# An antibody Fv against an archaeal PRC-barrel protein

The starting design was an antibody Fv set against strands and loops of a PRC-barrel domain-containing protein from unclassified Theionarchaea. All structures and binding effects described here were predicted, not measured.

Target sequence: MKAKELMGRKVYDKDAIEIGKVSDLEIDVSSFTIQKIYIKSGMMSGHHVTPQDVDRIGDSLILKIAKGELKT

Starting design: VH: EVQLVESGGGVVQPGRSLRLSCAASGFTFSDFGMHWVRQAPGKGPEWVAVISGDGSDKHSADSVKGRFTISRDNSFNTLYLQMNSLGPEDTAVYYCARGSLDDLDSESVYLFAFWGQGTLVTVSS VL: QSVLTQPPSVSGAPGQRVTISCTGSSSNLGDGNSVHWYQQLPGRAPKLLIFDNSARASGVPDRFSGSKSGTSASLAITGLQTEDEAYYYCQSGDISLKSAVFGGGTKVTVL

Co-folded model of the target and the binder:
């Protein structure tokens, strides 16, 4: 999957609550690994999660965690 | 745990009114759009109405427009459906459902992850 | 009359695969719409099974899968089990009606 294909995908928490859409990826260039997945919800400050917080990737990202556990 | 408990159903004559209640717990009630969805015996569900988290925006299905009014009281974590001018076509189990988010213009508002157990309304002579 | 069209019933033996179709229009199953699926056991409320076309709800086994193409959607159940005997409903939003719309339901019978 190309990184561009992740951009704009809906993100849901473990209880099917919509969080927002993927807005950016933070990469550690020394290891070439994704460190953070940024999620934008409208015009407000967004959230971020780590790859470990992701349960599944399909048409949308499904998180292992609840909305209340998100970091900003 | 999320809980939605409907009440206020019963048997009524045509032309009468009923008010349904849905008590919500286990989540921040005001963060979510809330819905009523009904299901007539032997049929699929039919969406009835939605109201925004703060109660400022709402709309309903054409089949109930002008007769049914959705409302909420966030201080008591309760959703309401006022049903006026009831007819036999309104006989159904009425469910309270929580939307996925609080934006009535988003396609995601019509995602019903949590449903109550329902309350039966029977309109019969 | 249901806005979304489903077959009234499908059946299969234990261990087999069944599929349930859901057909709509550009206003409710077009490119900008998502389809959701609910399981309803007798005497129970509907329960979210598949959302946003293909995502399984929490606790739903991977033998349930969903897809959407054009103005049609499909739910597949592989490895059919006796507890899968239930009614299944597809649902989406409709742009023209500004509402949620449901299929009439499909009864799955396990032989």
């Amino acid at each position: 999957m190309k990184a561009k294909e992740l951009m704009g995908r809906k993100v849901y928490d473990k209880d099917a609550i919509e969080i927002g859409k993927v807005s950016d990826l933070e990469i550690d260039v020394s290891s070439f690994t994704i460190q953070k997945i940024y999620i934008k919800s409208g015009m407000m400050s967004g959230h971020h999660v780590t790859p470990q917080d992701v349960d599944r990737i399909g048409d949308s990202l499904i998180l292992k965690i609840a909305k209340g556990e998100l970091k900003t | 745990e999320v809980q939605l408990v409907e009440s206020g159903g019963g048997v009524v004559q045509p032309g009468r009114s009923l008010r349904l209640s849905c008590a919500a717990s286990g989540f921040t009630f005001s963060d979510f759009g809330m819905h009523w969805v009904r299901q007539a015996p032997g049929k699929g569900p039919e969406w009835v109405a939605v109201i925004s988290g703060d109660g400022s925006d709402k709309h309903s299905a054409d089949s109930v427009k002008g007769r049914f009014t959705i409302s909420r009281d966030n201080s008591f974590n309760t959703l309401y459906l006022q049903m006026n001018s009831l007819g036999p076509e309104d006989t159904a189990v009425y469910y309270c459902a929580r939307g996925s988010l609080d934006d009535l213009d988003s396609e995601s508002v019509y995602l019903f992850a949590f449903w109550g157990q329902g309350t039966l309304v029977t309109v019969s002579s | 009359q249901s806005v979304l069209t489903q077959p009234p019933s499908v059946s299969g033996a234990p261990g087999q695969r069944v599929t349930i179709s859901c057909t709509g229009s550009s206003s409710n199953l077009g490119d900008g719409n998502s389809v959701h699926w609910y399981q309803q056991l007798p005497g129970r409320a509907p329960k979210l099974l598949i959302f946003d076309n293909s995502a399984r709800a929490s606790g739903v086994p991977d033998r349930f899968s969903g897809s959407k193409s054009g103005t049609s959607a499909s739910l597949a159940i592989t490895g059919l089990q006796t507890e899968d005997e239930a009614y299944y409903y597809c649902q989406s939003g409709d742009i023209s009606l500004k509402s949620a719309v449901f299929g009439g339901g499909t009864k799955v019978t396990v032989l």

Numbering is sequential along each chain. In heavy-chain CDR-H3, S100, L101 and S108 gathered around target E18, E107 formed a salt bridge with target K10, and L111 and F114 met target Y12 and D15, respectively. Heavy-chain F32 and R98 rested against target I17. Light-chain framework residue F51 covered target Y12, A16 and I62, while the adjoining CDR-L2 reached target K10, Y12, R56, S60 and I62.

Each design was compared with its parent, the best design up to that point.

## Light-chain S54->D

S54 in CDR-L2 only grazed target D59. With aspartate, the design came out ahead in the prediction and became the parent. D54 lay against target G58 and D59 and hydrogen-bonded to the D59 backbone. That fit apparently outweighed the neighboring like charges and a lost contact between heavy-chain F114 and target D15.

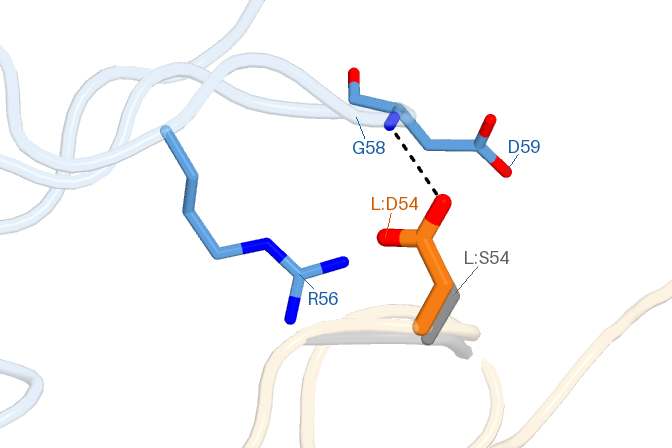
Light-chain S54->D, with the old side chain gray, the new one orange, and target R56, G58 and D59 blue. Each close-up shows one of several predicted models, with close polar atoms joined by dashes; some don't hold up in repeat predictions, and the text doesn't count them.

## Light-chain D52->F

D52 in CDR-L2 contacted target Y12 and hydrogen-bonded to target S60. Phenylalanine was strongly disfavored by the calculation. The complex could not be modelled reliably, perhaps because a bulky ring lacking polar groups did not suit this site.

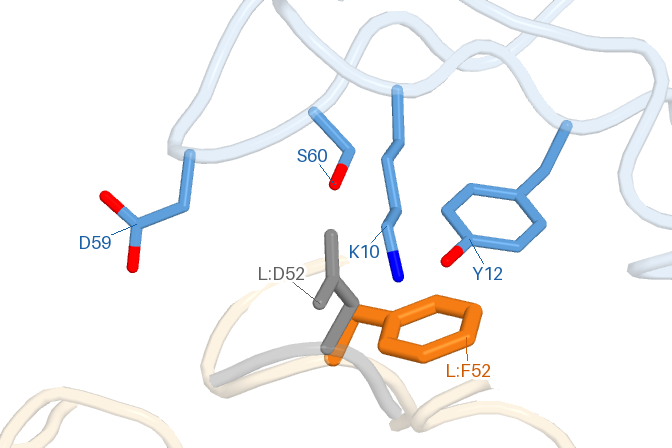
Light-chain D52->F beside target K10, Y12, D59 and S60.

## Light-chain S34->M

S34 in CDR-L1 scarcely reached target K10. Methionine was predicted to be neutral and was not kept. It leaned against K10, and light-chain D52 gained a hydrogen bond to target Y12, without evident benefit.

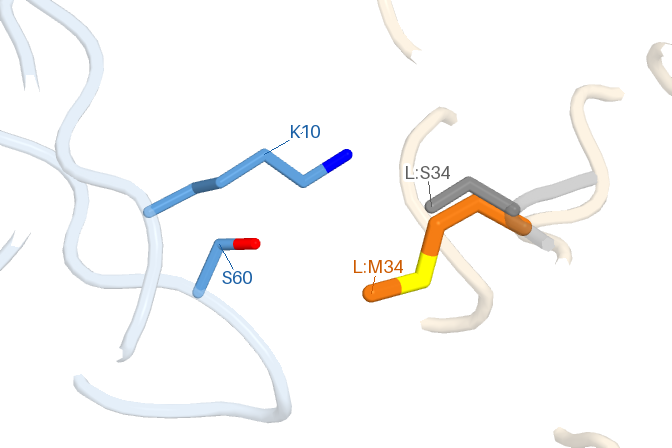
Light-chain S34->M near target K10 and S60.

## Light-chain F51->A

The framework ring of F51 spanned target Y12, A16 and I62. Predicted affinity was far lower with alanine. No dependable binding arrangement emerged, suggesting that a methyl group left too much of this hydrophobic patch uncovered.

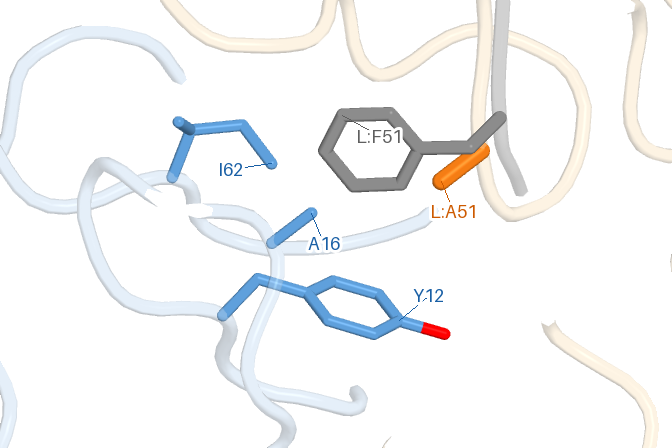
Light-chain F51->A with target Y12, A16 and I62.

## Heavy-chain L101->Y

L101 in CDR-H3 lay alongside target E18. The tyrosine design ranked about level with the parent and was set aside. Its ring preserved that contact, which may have sufficed, although heavy-chain S100 lost a hydrogen bond to the E18 backbone.

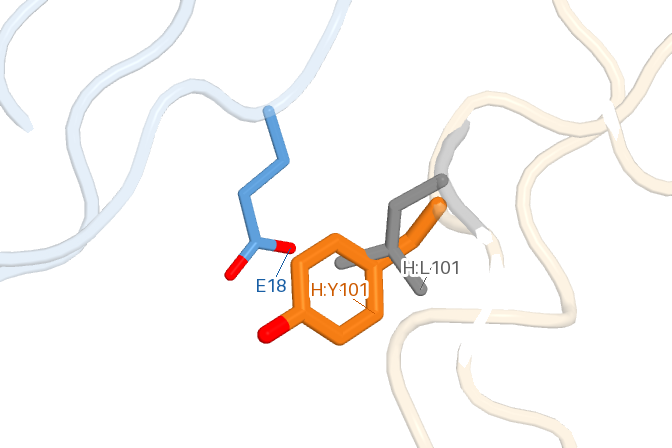
Heavy-chain L101->Y beside target E18.

## Light-chain S58->Y

S58 in CDR-L2 brushed target K14. Tyrosine left the prediction essentially unchanged and was not retained. The larger side chain came into no better contact, suggesting a peripheral position.

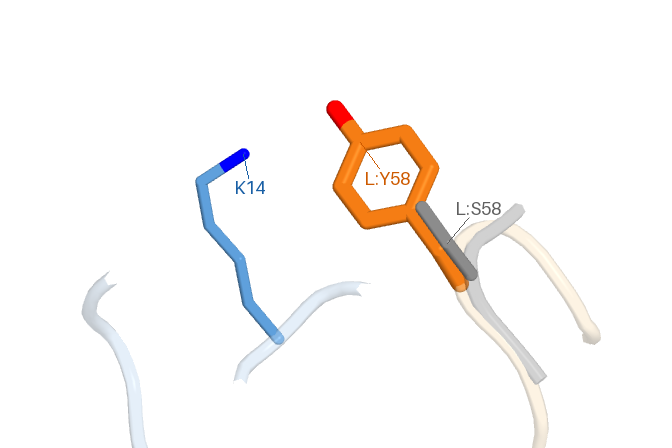
Light-chain S58->Y near target K14.

## Light-chain D52->Q

Glutamine replaced the aspartate that touched target Y12 and hydrogen-bonded to target S60. The replacement was predicted to be beneficial and was carried forward. Q52 contacted and hydrogen-bonded to both residues, and light-chain N53 met target D59. The longer, neutral amide probably fitted better, even though heavy-chain S100 lost its side-chain bonds to the backbone of target A16 and E18.

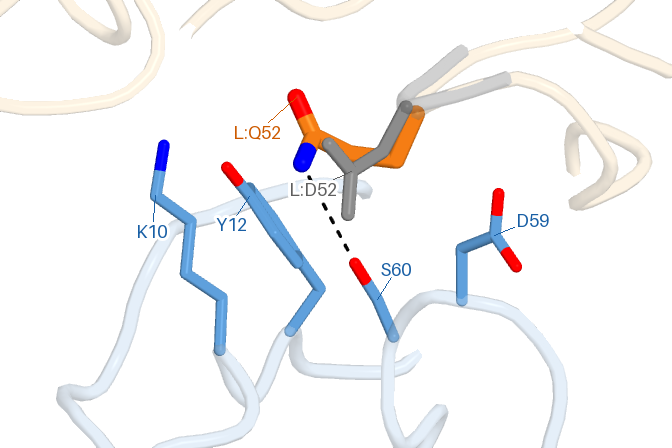
Light-chain D52->Q among target K10, Y12, D59 and S60.

## Heavy-chain S100->T

S100 in CDR-H3 shared a backbone-to-backbone hydrogen bond with target E18. Threonine came out behind in the prediction. It hardly reached E18, and light-chain D54 lost a backbone hydrogen bond to target R56. The added methyl group may have pushed the paired backbones apart.

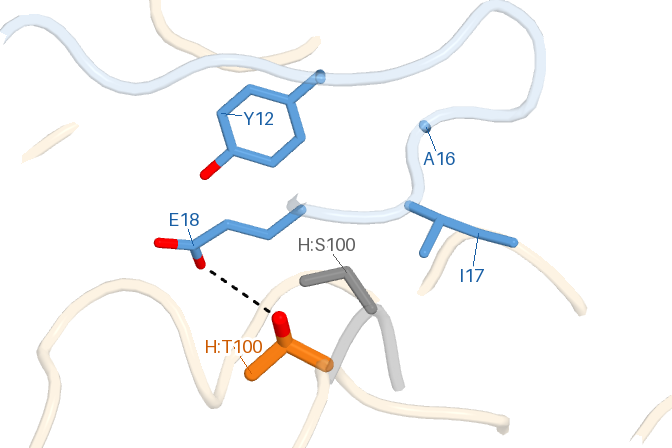
Heavy-chain S100->T with target Y12, A16, I17 and E18.

## Light-chain F51->M

Methionine took the place of the ring covering target Y12, A16 and I62. This design ranked lower than the parent. M51 retained Y12 and A16 but lost I62, so a flexible hydrophobic chain seemed an incomplete substitute for a broad aromatic face.

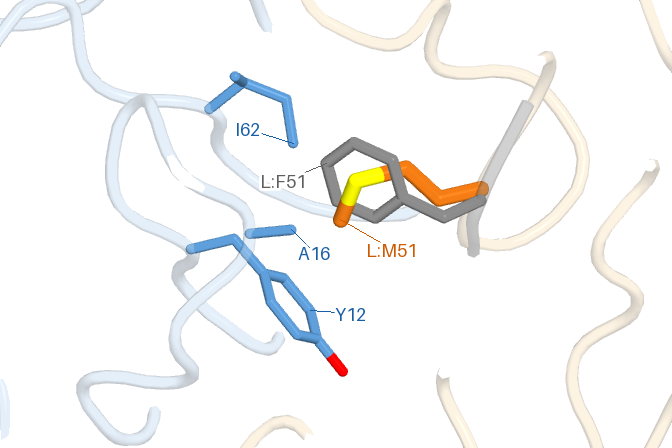
Light-chain F51->M beside target Y12, A16 and I62.

## Light-chain A55->P

A55 in CDR-L2 sat against target I62. Proline was predicted to be severely deleterious. The placement of the Fv became uncertain; proline restricts the backbone and removes its amide hydrogen, and may have distorted the loop.

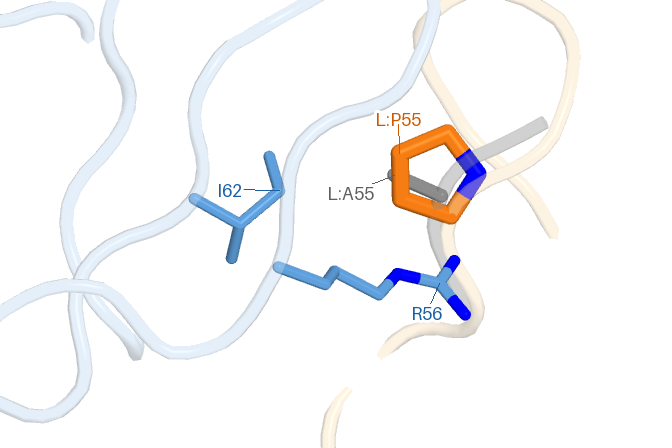
Light-chain A55->P near target R56 and I62.

## Heavy-chain L111->K

L111 in CDR-H3 rested on target Y12. With lysine, the design ranked far lower. K111 contacted target Y12 and A16 and hydrogen-bonded to the A16 backbone. However, heavy-chain S100 and L101 lost interactions with target E18, heavy-chain S108 lost a bond to target K10, and heavy-chain D102 approached the like-charged E18. Accommodating lysine appeared to disturb the whole loop.

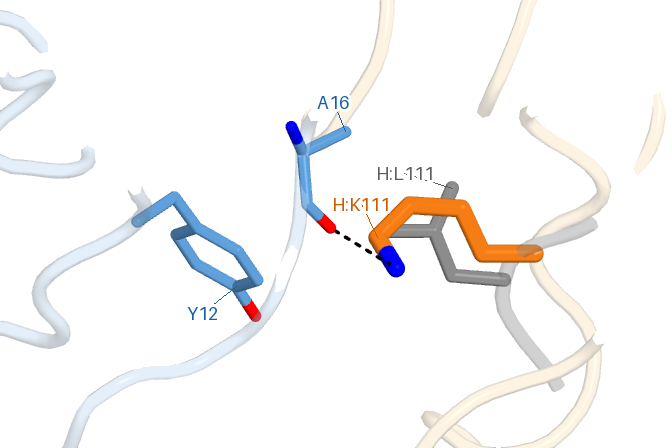
Heavy-chain L111->K with target Y12 and A16.

## Heavy-chain L101->I

The leucine against target E18 was exchanged for its isomer. Predicted affinity stayed about the same, and the parent was kept. Isoleucine maintained the contact. Heavy-chain S100 regained its bonds to target A16 and E18, perhaps offset by lost light-chain contacts with target R56 and D59.

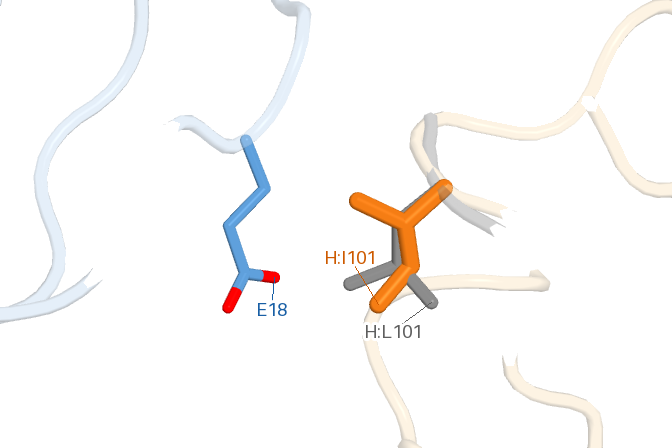
Heavy-chain L101->I next to target E18.

## Light-chain S58->F

Phenylalanine replaced the serine that skimmed target K14. The calculation showed no real preference, so serine stayed. Like tyrosine, the ring made only marginal contact and seemed to add little, although heavy-chain S100 recovered its bonds to target A16 and E18.

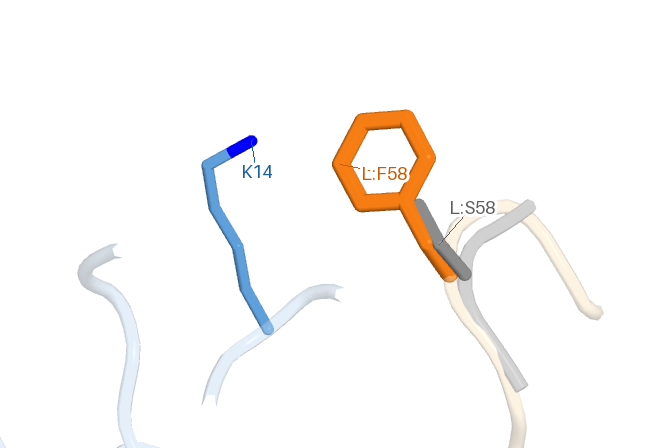
Light-chain S58->F beside target K14.

## Heavy-chain F32->L

F32 in CDR-H1 leaned on target I17. Leucine was favored by the calculation, and this design became the parent. L32 kept the contact, while heavy-chain R98 bonded to the backbone of target D15 and heavy-chain F114 touched D15 again. The smaller side chain may have let these neighbors settle closer, although heavy-chain L111 drew back from target Y12 and light-chain Q52 from target S60.

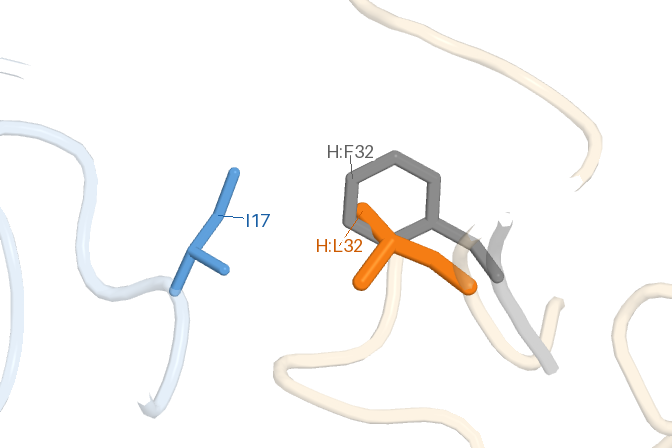
Heavy-chain F32->L with target I17.

## Light-chain D54->S

D54, which lay against target G58 and D59 and bonded to the D59 backbone, was returned to serine. Predicted affinity was lower. Only a glancing contact with D59 remained, though heavy-chain L111 regained target Y12. This supported the inference that aspartate's hold on the loop outweighed charge repulsion.

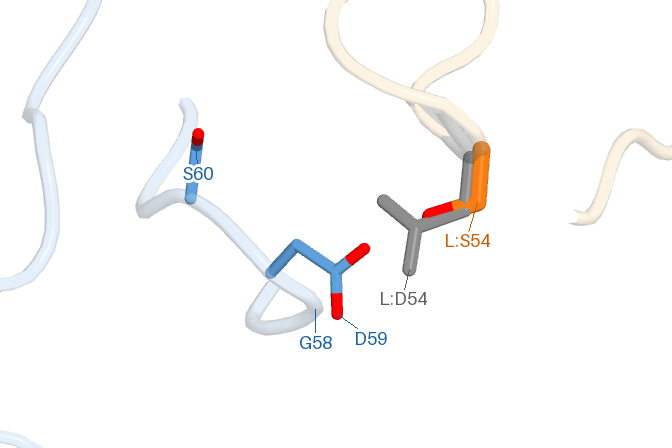
Light-chain D54->S near target G58, D59 and S60.

## Heavy-chain S100->I

Isoleucine replaced the serine whose backbone paired with target E18. The design came out far behind in the prediction. I100 kept that bond and touched target A16 and E18, while heavy-chain F114 lost target D15. These contacts did not explain so large a drop; crowding was one possibility.

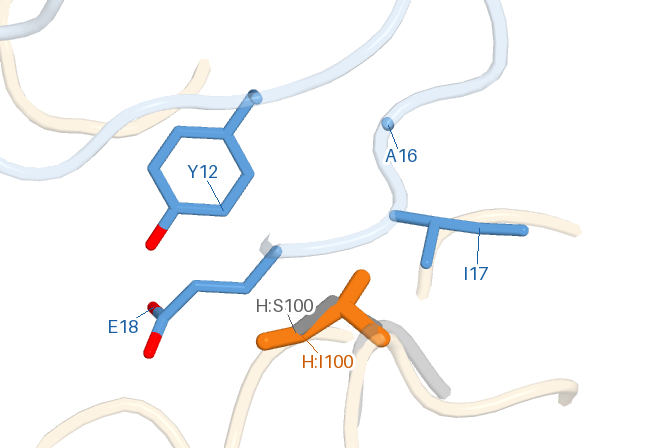
Heavy-chain S100->I among target Y12, A16, I17 and E18.

## Heavy-chain L111->Y

In this parent, L111 made only faint contact with target Y12 and A16. The calculation strongly disfavored tyrosine. Y111 engaged both residues and bonded to the A16 backbone, so the contacts left the result unexplained. Like lysine, it may have been too long or too polar for the space.

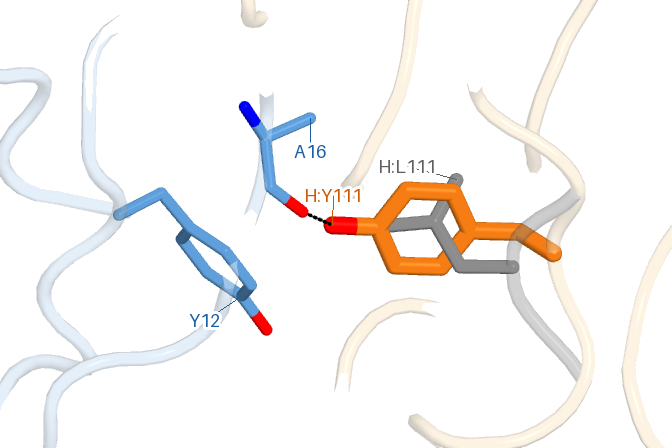
Heavy-chain L111->Y beside target Y12 and A16.

## Heavy-chain S100->R

S100, still paired through its backbone with target E18, was changed to arginine. Predicted affinity fell sharply. R100 formed a salt bridge with E18, and contacts with target Y12 and S60 returned elsewhere, but the backbone bond vanished and heavy-chain L32 lost target I17. Charge pairing apparently could not compensate for the added bulk.

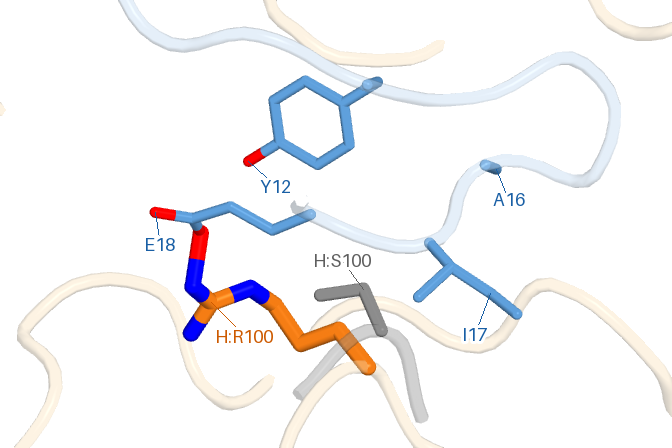
Heavy-chain S100->R near target Y12, A16, I17 and E18.

## Light-chain S54->D/D52->Q with heavy-chain F32->L

The best design carried these three replacements. It ranked far higher than the starting design, and its interface was modelled with confidence.

Final design: VH: EVQLVESGGGVVQPGRSLRLSCAASGFTFSDLGMHWVRQAPGKGPEWVAVISGDGSDKHSADSVKGRFTISRDNSFNTLYLQMNSLGPEDTAVYYCARGSLDDLDSESVYLFAFWGQGTLVTVSS VL: QSVLTQPPSVSGAPGQRVTISCTGSSSNLGDGNSVHWYQQLPGRAPKLLIFQNDARASGVPDRFSGSKSGTSASLAITGLQTEDEAYYYCQSGDISLKSAVFGGGTKVTVL

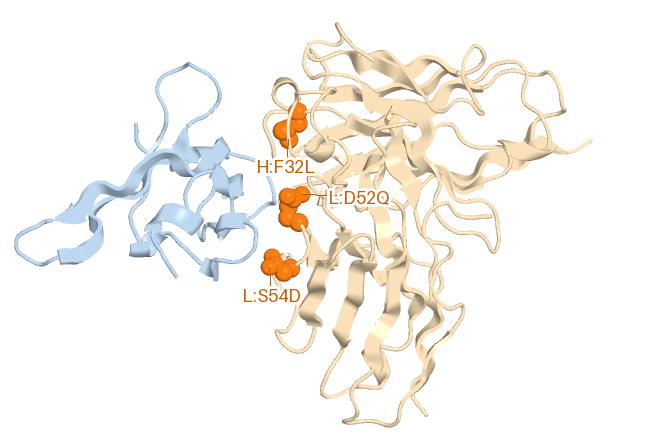
The final complex, with the target pale blue, the binder pale orange, and side chains that differ from the start as orange spheres.

## What the predictions favored

On the light chain, the predictions favored phenylalanine at 51 over target Y12, A16 and I62, glutamine at 52 beside Y12, and aspartate at 54 against the backbone of target D59, despite the like charge. Shrinking the ring at 51, placing phenylalanine at 52 and introducing proline at 55 were all disfavored.

On the heavy chain, leucine at 32 suited target I17 better than phenylalanine. Serine at 100, paired with the backbone of target E18, outranked every larger residue tried, and leucine at 111 outranked lysine and tyrosine. Heavy-chain R98, E107 and S108 supplied polar contacts but were never varied. Heavy-chain 101 and light-chain 34 and 58 tolerated their replacements without predicted gain.

Overall, the calculation favored aromatic cover for the hydrophobic patch and compact polar groups along the target's loop backbones. It penalized extra bulk at heavy-chain 100 and 111, even when that bulk brought a new hydrogen bond or salt bridge.